# Nanobody replacements against an acyl carrier protein

A site made of helix ends and short loops poses a mixed chemical problem: hydrophobic side chains need covering, while the carboxylates and backbone groups beside them need polar partners or access to water. The target here was such a site on an acyl carrier protein from the Terrabacteria group, and the binder was a nanobody (VHH). All structures and rankings reflect how a structure prediction model saw the interface; none came from an experiment.

Target sequence: MNEFQEEVVDILKNKAAEIFGVDAATLSEKTSFVDDLHAKSVNIVQFASALEDEYEVEVPYMELNKMATFADAAQFIDDKLSM

Starting nanobody: QVKLEESGGGLVQAGGSLRLSCAASGRPPVFKAMGWFRQTPGKERELVAAISYNLRNIHYADSVKGRFTISRDNAKSTVYLQMNSLKPEDTAVYYCAAEAALDGTVYWGPGTQVTVSS

Structure prediction before any mutation:
């Protein structure tokens, strides 16, 4: 995972701590939205909105909902901002 | 209103160096790409170098590879061009350009003159 993707994962970790009350330090790029955090549809929307606010790119619910882990989401953002 | 402004241009002897800067102001958006173009009178504007927001996708024109280095500071919305081993052929107006991530709008600076004398 490259430096930029690490930054994206940090945004997701902090948002997960806010949403679920978990300690962000226990989370990583391998954290699963569903299996580890038990994220529901509303939580996926919250994660998408956080990424859209930070990076000013579209993050459709249907795209983010297909992604299992924070690393997958970070790759998606990285691709959007690679040119 | 978003504005790009170049600085660092001027007159330099062949073999010398210059560093161009271009800062965005006016609450700039996230730029998925920033870069430099150059133009001489009577010729088309040509791409010199471009760099992505994630800093990993970098492009140089063949004529400047190995001599010019592009970089950017995302916190400052600023792009740089380090120009080494300058040649008279590098004489041009250099323009900063930036493309907004959200809507693809391209912003241009007013340009800065670089003149390389023999």
């Amino acid at each position: 995972m490259n430096e930029f993707q690490e930054e994206v994962v940090d945004i997701l970790k902090n948002k997960a701590a806010e949403i679920f009350g978990v300690d962000a330090a226990t989370l990583s790029e391998k954290t699963s939205f569903v299996d580890d955090l038990h994220a529901k549809s509303v939580n996926i929307v919250q994660f998408a909105s956080a990424l859209e606010d930070e990076y000013e790119v579209e993050v459709p619910y249907m795209e983010l909902n297909k992604m299992a882990t924070f690393a997958d989401a970070a790759q998606f953002i990285d691709d959007k901002l690679s040119m | 209103q978003v504005k790009l402004e170049e600085s660092g241009g001027g007159l330099v002897q062949a073999g010398g160096s210059l560093r161009l800067s271009c800062a965005a102001s006016g609450r700039p958006p996230v730029f998925k790409a920033m870069g430099w173009f150059r133009q001489t009178p009577g010729k088309e504007r040509e791409l010199v170098a471009a760099i992505s927001y994630n800093l990993r996708n970098i492009h140089y024109a063949d004529s400047v590879k190995g001599r010019f280095t592009i970089s950017r500071d995302n916190a400052k919305s600023t792009v740089y061009l380090q120009m080494n081993s300058l040649k008279p052929e590098d004489t041009a107006v250099y323009y900063c350009a930036a493309e907004a991530a959200l809507d693809g709008t391209v912003y241009w600076g007013p340009g800065t003159q670089v003149t390389v004398s023999s």

Numbering is sequential along each chain, not by an antibody scheme. On the target, Phe4, Tyr55, Asp78 and Leu81 lay in helices, and Asn2, Glu56, Val57, Ser82 and the terminal Met83 in loops. The nanobody met this surface with all three binding loops, CDR1 to CDR3. Each variant was built on the running best and compared with it.

## 1. Ile58Asn

Ile58Asn, in CDR2, ranked better and became the running best. Both side chains only grazed the target's Met83, so the contacts did not explain the gain. A polar amide may have suited this peripheral position better than a hydrocarbon.

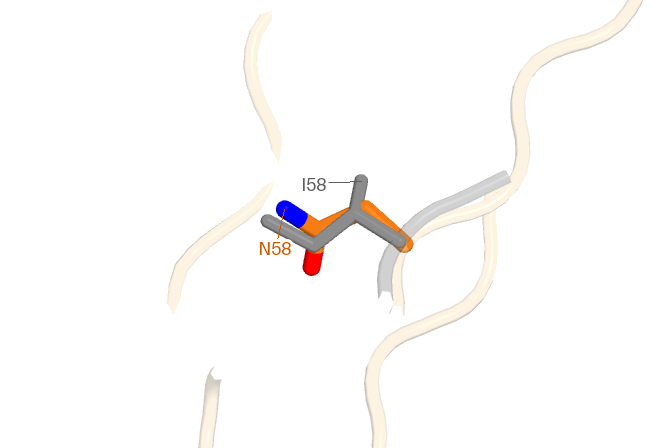
Ile58Asn, with no target residue near enough to draw; close-ups show the old side chain in gray, the new one in orange and target residues in blue. Each close-up shows one of several predicted models, with close polar atoms joined by dashes; the text counts only contacts that most of the models share.

## 2. Asn57Thr + Glu99Arg

Asn57Thr + Glu99Arg was predicted to boost binding, and both replacements were carried forward. In CDR2, Asn57 had rested against the target's Ser82 and hydrogen-bonded to its backbone; Thr57 bonded to the backbone of Met83 instead. Position 99, in CDR3, had no persistent target contact before or after. The shifted bond may have helped, as may a more positive charge opposite an acidic protein, but neither replacement was tested alone.

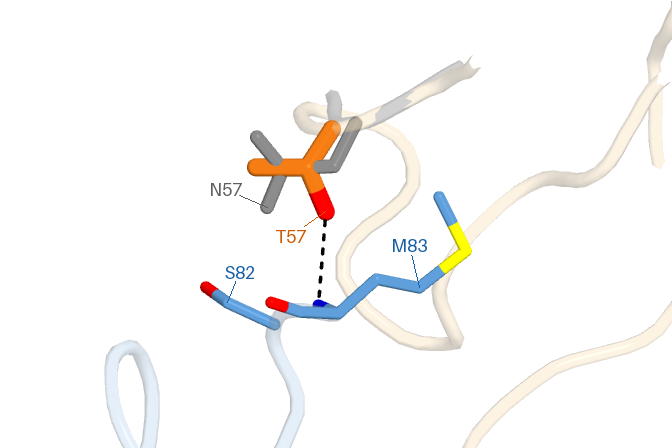
Asn57Thr beside the target's Ser82 and Met83.

## 3. Val30His

Val30His ranked far worse. In CDR1, Val30 had lain against the target's Tyr55 and Glu56, with a backbone hydrogen bond to Glu56. With histidine, the model could not place the nanobody reliably. A larger, polar ring probably fitted poorly where the compact valine had sat.

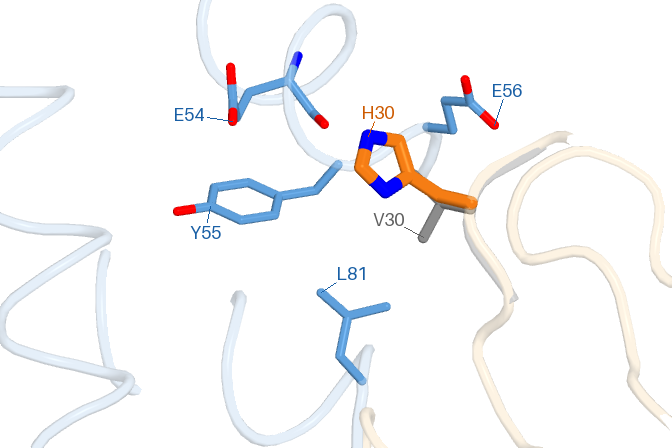
Val30His laid onto the earlier design's pose, near the target's Glu54, Tyr55, Glu56 and Leu81.

## 4. Tyr53His

The prediction put Tyr53His far behind. Tyr53, in CDR2, had covered the target's Phe4, Tyr55 and Leu81, while histidine reached Phe4 and Leu81 but lost Tyr55. The shorter, more polar ring seemed unable to span this hydrophobic cluster.

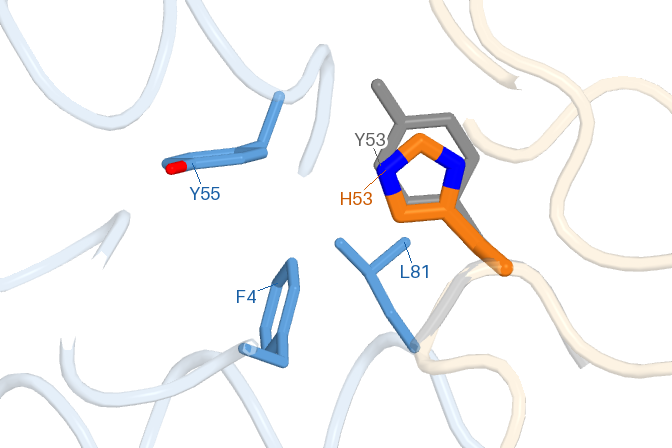
Tyr53His with the target's Phe4, Tyr55 and Leu81.

## 5. Pro29Val

Pro29Val was predicted to be severely damaging. Pro29 had made only glancing contact with the target's Glu56, yet the variant had no dependable docked arrangement. Proline restricts the backbone, so it may have held CDR1 in the shape that presented neighboring Val30.

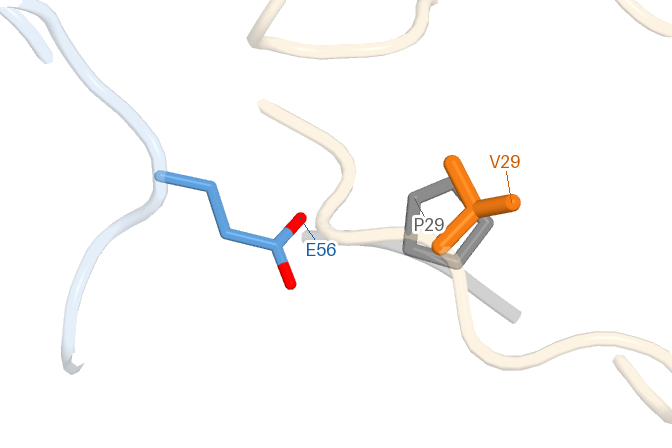
Pro29Val laid onto the earlier design's pose, beside the target's Glu56.

## 6. Asn54His

Asn54His was predicted to diminish binding sharply. In CDR2, Asn54 had hydrogen-bonded to the side chain and backbone of the target's Asp78 and to Ser82. It had also made a backbone-to-backbone bond with Leu81 and nestled against Phe4 and Leu81. The histidine variant could not be positioned with confidence. Although imidazole can donate and accept hydrogen bonds, its bulk and geometry probably could not reproduce the amide's network.

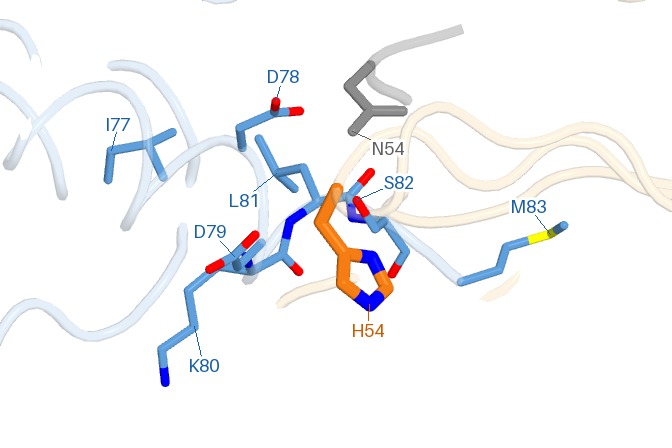
Asn54His laid onto the earlier design's pose, along the target's Ile77 to Met83.

## 7. Ser52Trp + Asn54His

Together, Ser52Trp + Asn54His ranked much worse. Ser52, in CDR2, had sat against the target's Ser82 and Met83, close to the Asn54 network, and the variant yielded no convincing complex. Tryptophan may have crowded the target's tail, but Asn54His had already done badly alone, so the effect of Ser52Trp remained unknown.

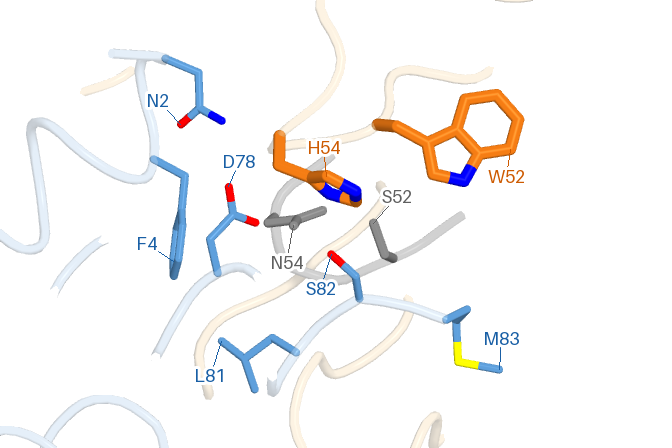
Ser52Trp + Asn54His near the target's Asn2, Phe4, Asp78, Leu81, Ser82 and Met83.

## 8. Val30Ile

Val30Ile came out far behind in the prediction. Isoleucine kept valine's contacts with the target's Tyr55 and Glu56, including the backbone hydrogen bond. Elsewhere, the binder's Leu102 gained contact with the target's Val57, while the binder's Ser52 and Asn54 lost their packing against Met83 and Leu81, respectively. One extra carbon may have shifted the nanobody enough to loosen CDR2.

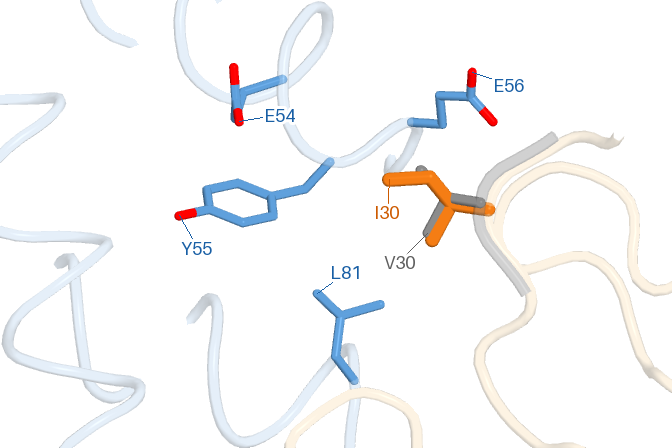
Val30Ile with the target's Glu54, Tyr55, Glu56 and Leu81.

## 9. Thr57Asn + Asn58Ile

Thr57Asn + Asn58Ile, which restored two starting residues while keeping Arg99, ranked worse. Position 57 traded its hydrogen bond to the backbone of the target's Met83 for contact with Ser82, and position 58 still only brushed Met83. The binder's Asn54 also stopped packing against the target's Leu81. The result supported Thr57 and Asn58 as a pair without separating their contributions.

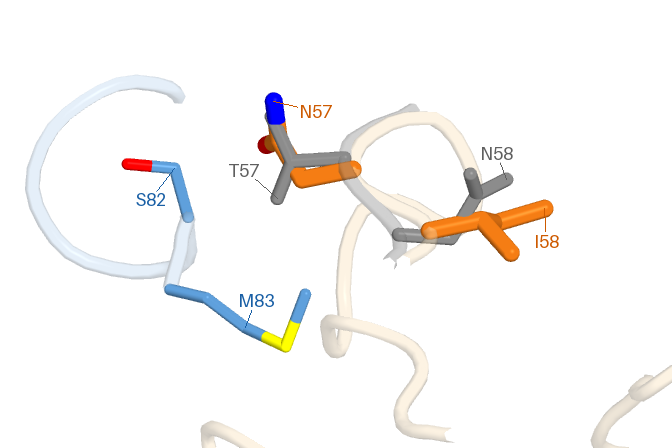
Thr57Asn + Asn58Ile beside the target's Ser82 and Met83.

## 10. Arg56Gly

With Arg56Gly, predicted binding diminished greatly. Arg56, in CDR2, had formed a salt bridge with the target's Asp78 and lain against Asn2; with glycine, the nanobody's placement became uncertain. Losing the charge pair was a likely cause, though added loop flexibility could have contributed.

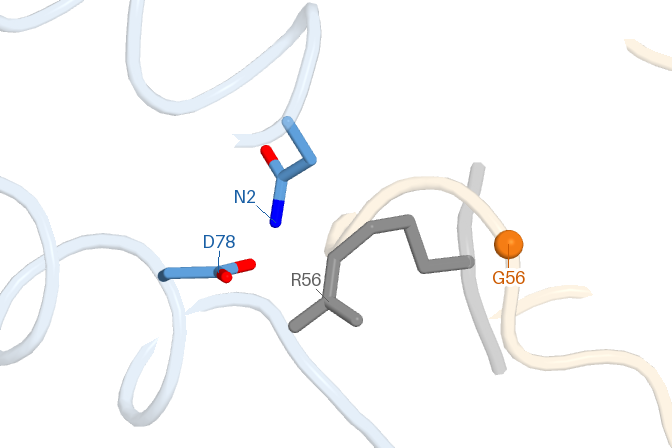
Arg56Gly laid onto the earlier design's pose, near the target's Asn2 and Asp78.

## 11. Val30Leu

Val30Leu ranked far worse. No trustworthy arrangement replaced the one in which valine met the target's Tyr55 and Glu56. Histidine, isoleucine and leucine differ in polarity and branching but are all larger than valine, which suggested that space was the limit here.

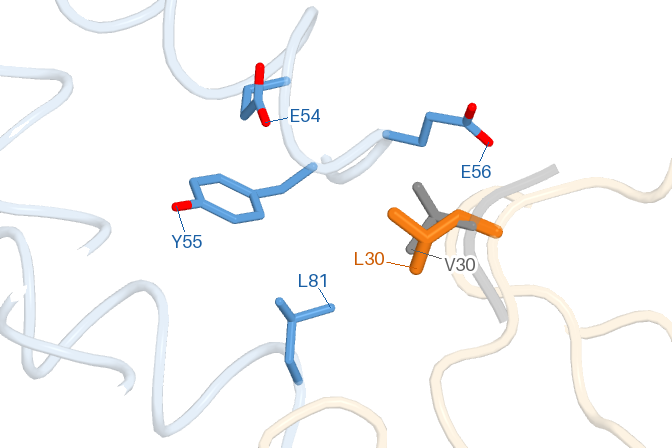
Val30Leu near the target's Glu54, Tyr55, Glu56 and Leu81.

## 12. Ala33Val

Ala33Val was predicted to be advantageous and joined the running best. Like alanine, valine at this CDR1 position touched the target's Met83. The binder's Thr57 now packed against Met83 too, while its Ser52 ceased to. The added methyl groups plausibly made a snugger hydrophobic seat for the flexible methionine.

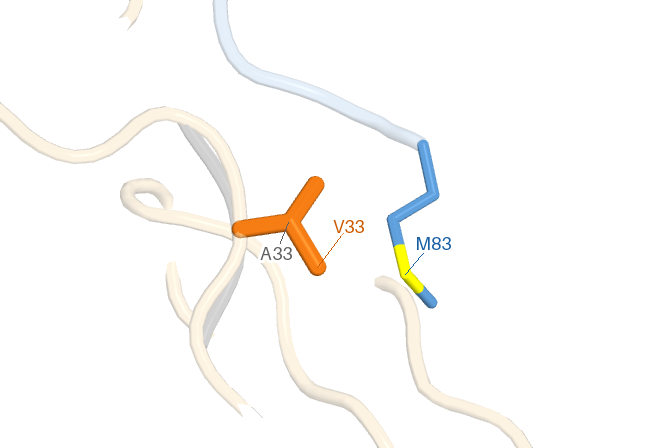
Ala33Val against the target's Met83.

## 13. Ile51Glu

For Ile51Glu, the prediction was a steep drop in binding. Ile51, in CDR2, had scarcely reached the target's Met83, but the variant could not be docked reliably. This position usually points into a nanobody's core, where a carboxylate could have unsettled the base of the loop.

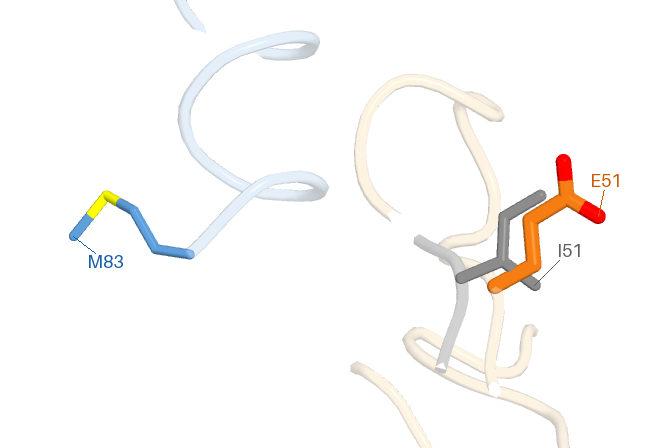
Ile51Glu near the target's Met83.

## 14. Tyr53Phe

Tyr53Phe came out well behind in the prediction, by a large margin. Tyrosine had covered the target's Phe4, Tyr55 and Leu81, whereas phenylalanine left the complex ill defined. The residues differ only by a hydroxyl, and no hydrogen bond from it to the target had been seen, so the contacts did not explain the loss. Taken with the histidine result, this suggested that tyrosine's full reach mattered.

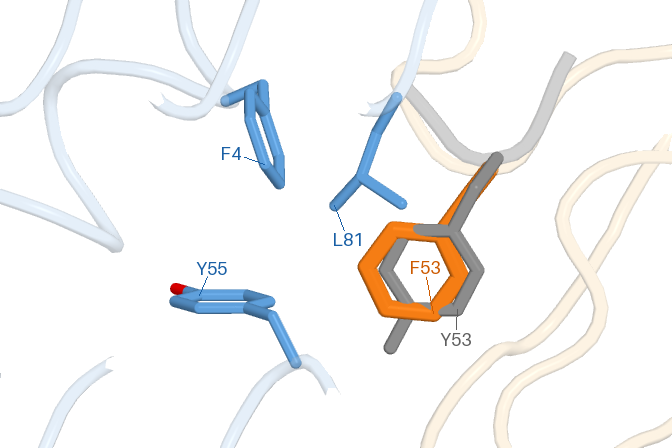
Tyr53Phe near the target's Phe4, Tyr55 and Leu81.

## 15. Pro29Leu + Tyr53Thr

Pro29Leu + Tyr53Thr was predicted to be very damaging. The model settled on no clear complex once the proline beside the target's Glu56 and the ring covering Phe4, Tyr55 and Leu81 were both gone. A looser CDR1 or threonine's short reach could each have been responsible.

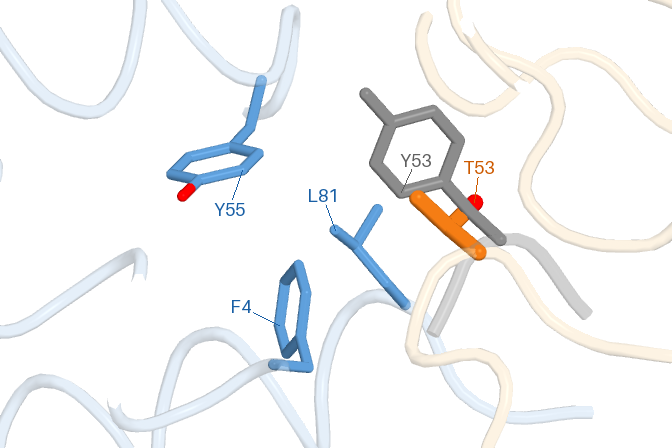
Tyr53Thr near the target's Phe4, Tyr55 and Leu81.

## 16. Tyr53Leu + Ala101Tyr

The combination Tyr53Leu + Ala101Tyr ranked far worse. Ala101, in CDR3, had lightly touched the target's Tyr55, Glu56, Val57 and Leu81, and the variant had no credible placement. A large ring may not have fitted among those residues, but the simultaneous loss of the binder's Tyr53 could have been enough.

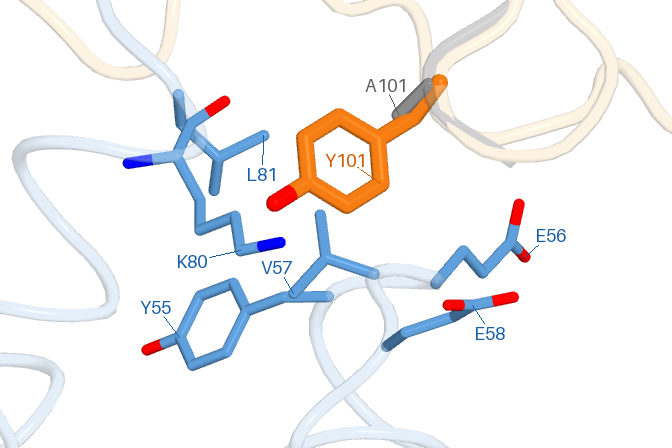
Ala101Tyr laid onto the earlier design's pose, near the target's Tyr55 to Glu58, Lys80 and Leu81.

## 17. Asn58Phe + Ala101Leu

Asn58Phe + Ala101Leu was predicted to diminish binding greatly. Both original residues had made only faint contacts, Asn58 with the target's Met83 and Ala101 around its Tyr55, and the model was unsure how the variant sat. Phenylalanine returned a hydrophobic group to a position where asparagine had outranked isoleucine, while leucine may have crowded the target. The two effects could not be separated.

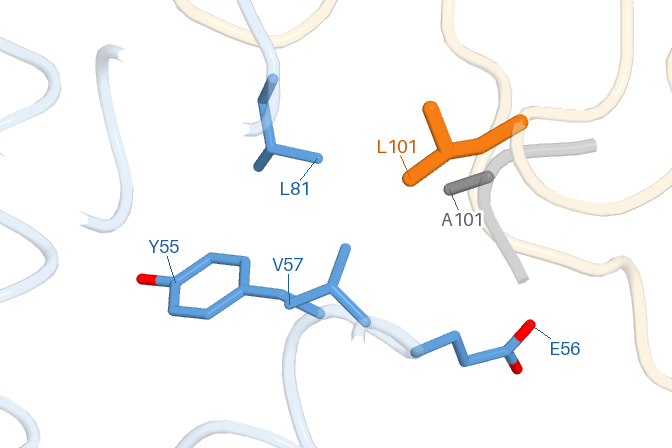
Ala101Leu near the target's Tyr55, Glu56, Val57 and Leu81.

## 18. Val30Ile + Asn54His

In the prediction, Val30Ile + Asn54His fell far behind, as each replacement had alone. Ile30 preserved valine's contacts with the target's Tyr55 and Glu56. His54 touched the target's Phe4, Asp78 and Ser82 and still hydrogen-bonded to Asp78, but lacked the bonds to Ser82 and to the backbones of Asp78 and Leu81. The binder's Thr57 also lost its bond to the target's Met83. Histidine apparently supplied only part of what asparagine had.

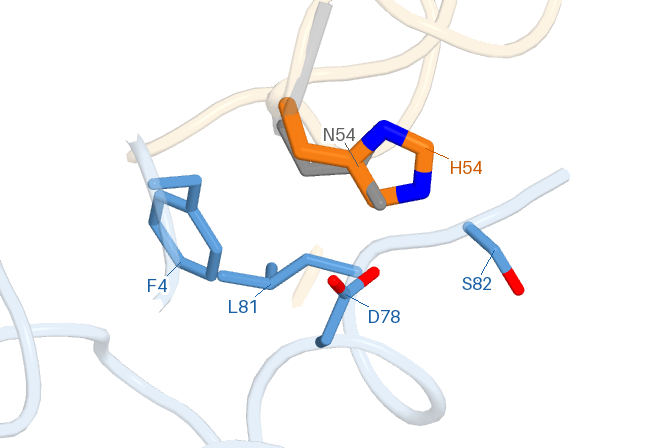
Asn54His with the target's Phe4, Asp78, Leu81 and Ser82.

## 19. Pro29Leu

Pro29Leu ranked much worse. Leucine skimmed the target's Glu56 as proline had, but the binder's Leu102 lost its backbone-to-backbone bond with Glu56, and its Asn54 now touched the target's Ser82 without a hydrogen bond. These distant changes, together with the valine result, fitted a structural role for proline.

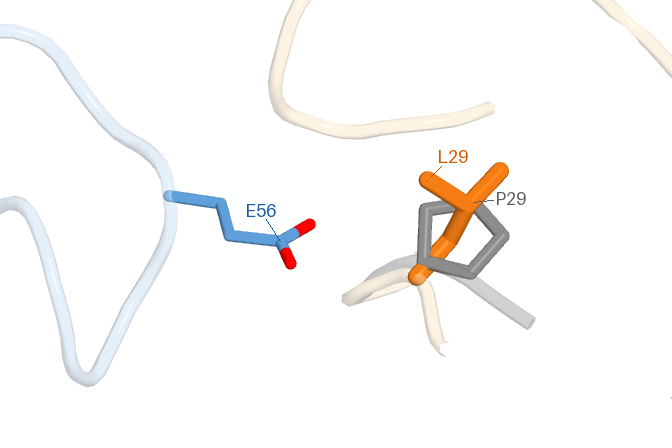
Pro29Leu beside the target's Glu56.

## The best design

The best design carried Ala33Val + Asn57Thr + Ile58Asn + Glu99Arg. It ranked far better than the start, and its interface was predicted with confidence.

Final nanobody: QVKLEESGGGLVQAGGSLRLSCAASGRPPVFKVMGWFRQTPGKERELVAAISYNLRTNHYADSVKGRFTISRDNAKSTVYLQMNSLKPEDTAVYYCAARAALDGTVYWGPGTQVTVSS

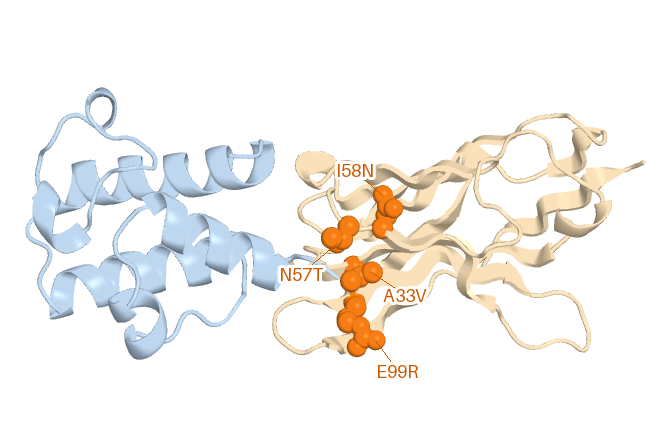
The final complex, with the target in pale blue, the binder in pale orange and side chains that differ from the start as orange spheres.

## What this target wants from a binder

The predictions favored a precisely fitted CDR2: tyrosine at 53 over the target's Phe4, Tyr55 and Leu81, asparagine's amide and backbone at 54 bonding along Asp78, Leu81 and Ser82, and arginine at 56 paired with Asp78. On the other side, they favored a compact Val30 against the target's Tyr55 and Glu56, probably positioned by Pro29. The binder's Val30 and Leu102 both held Glu56 through backbone hydrogen bonds.

The room for improvement lay mainly around the target's Met83. There the predictions favored modest hydrophobic side chains (the binder's Val33, alongside Ala50) and a polar Asn58 at the edge. Thr57, which bonded to the Met83 backbone, and Arg99 were introduced together, so their separate value stayed uncertain.

The predictions argued against enlarging Val30, putting a negative charge at Ile51, or replacing Pro29, Tyr53, Asn54 or Arg56, even with close relatives such as phenylalanine for tyrosine. Bulky residues at binder positions 52 and 101 also accompanied large losses, though only in combination with other replacements.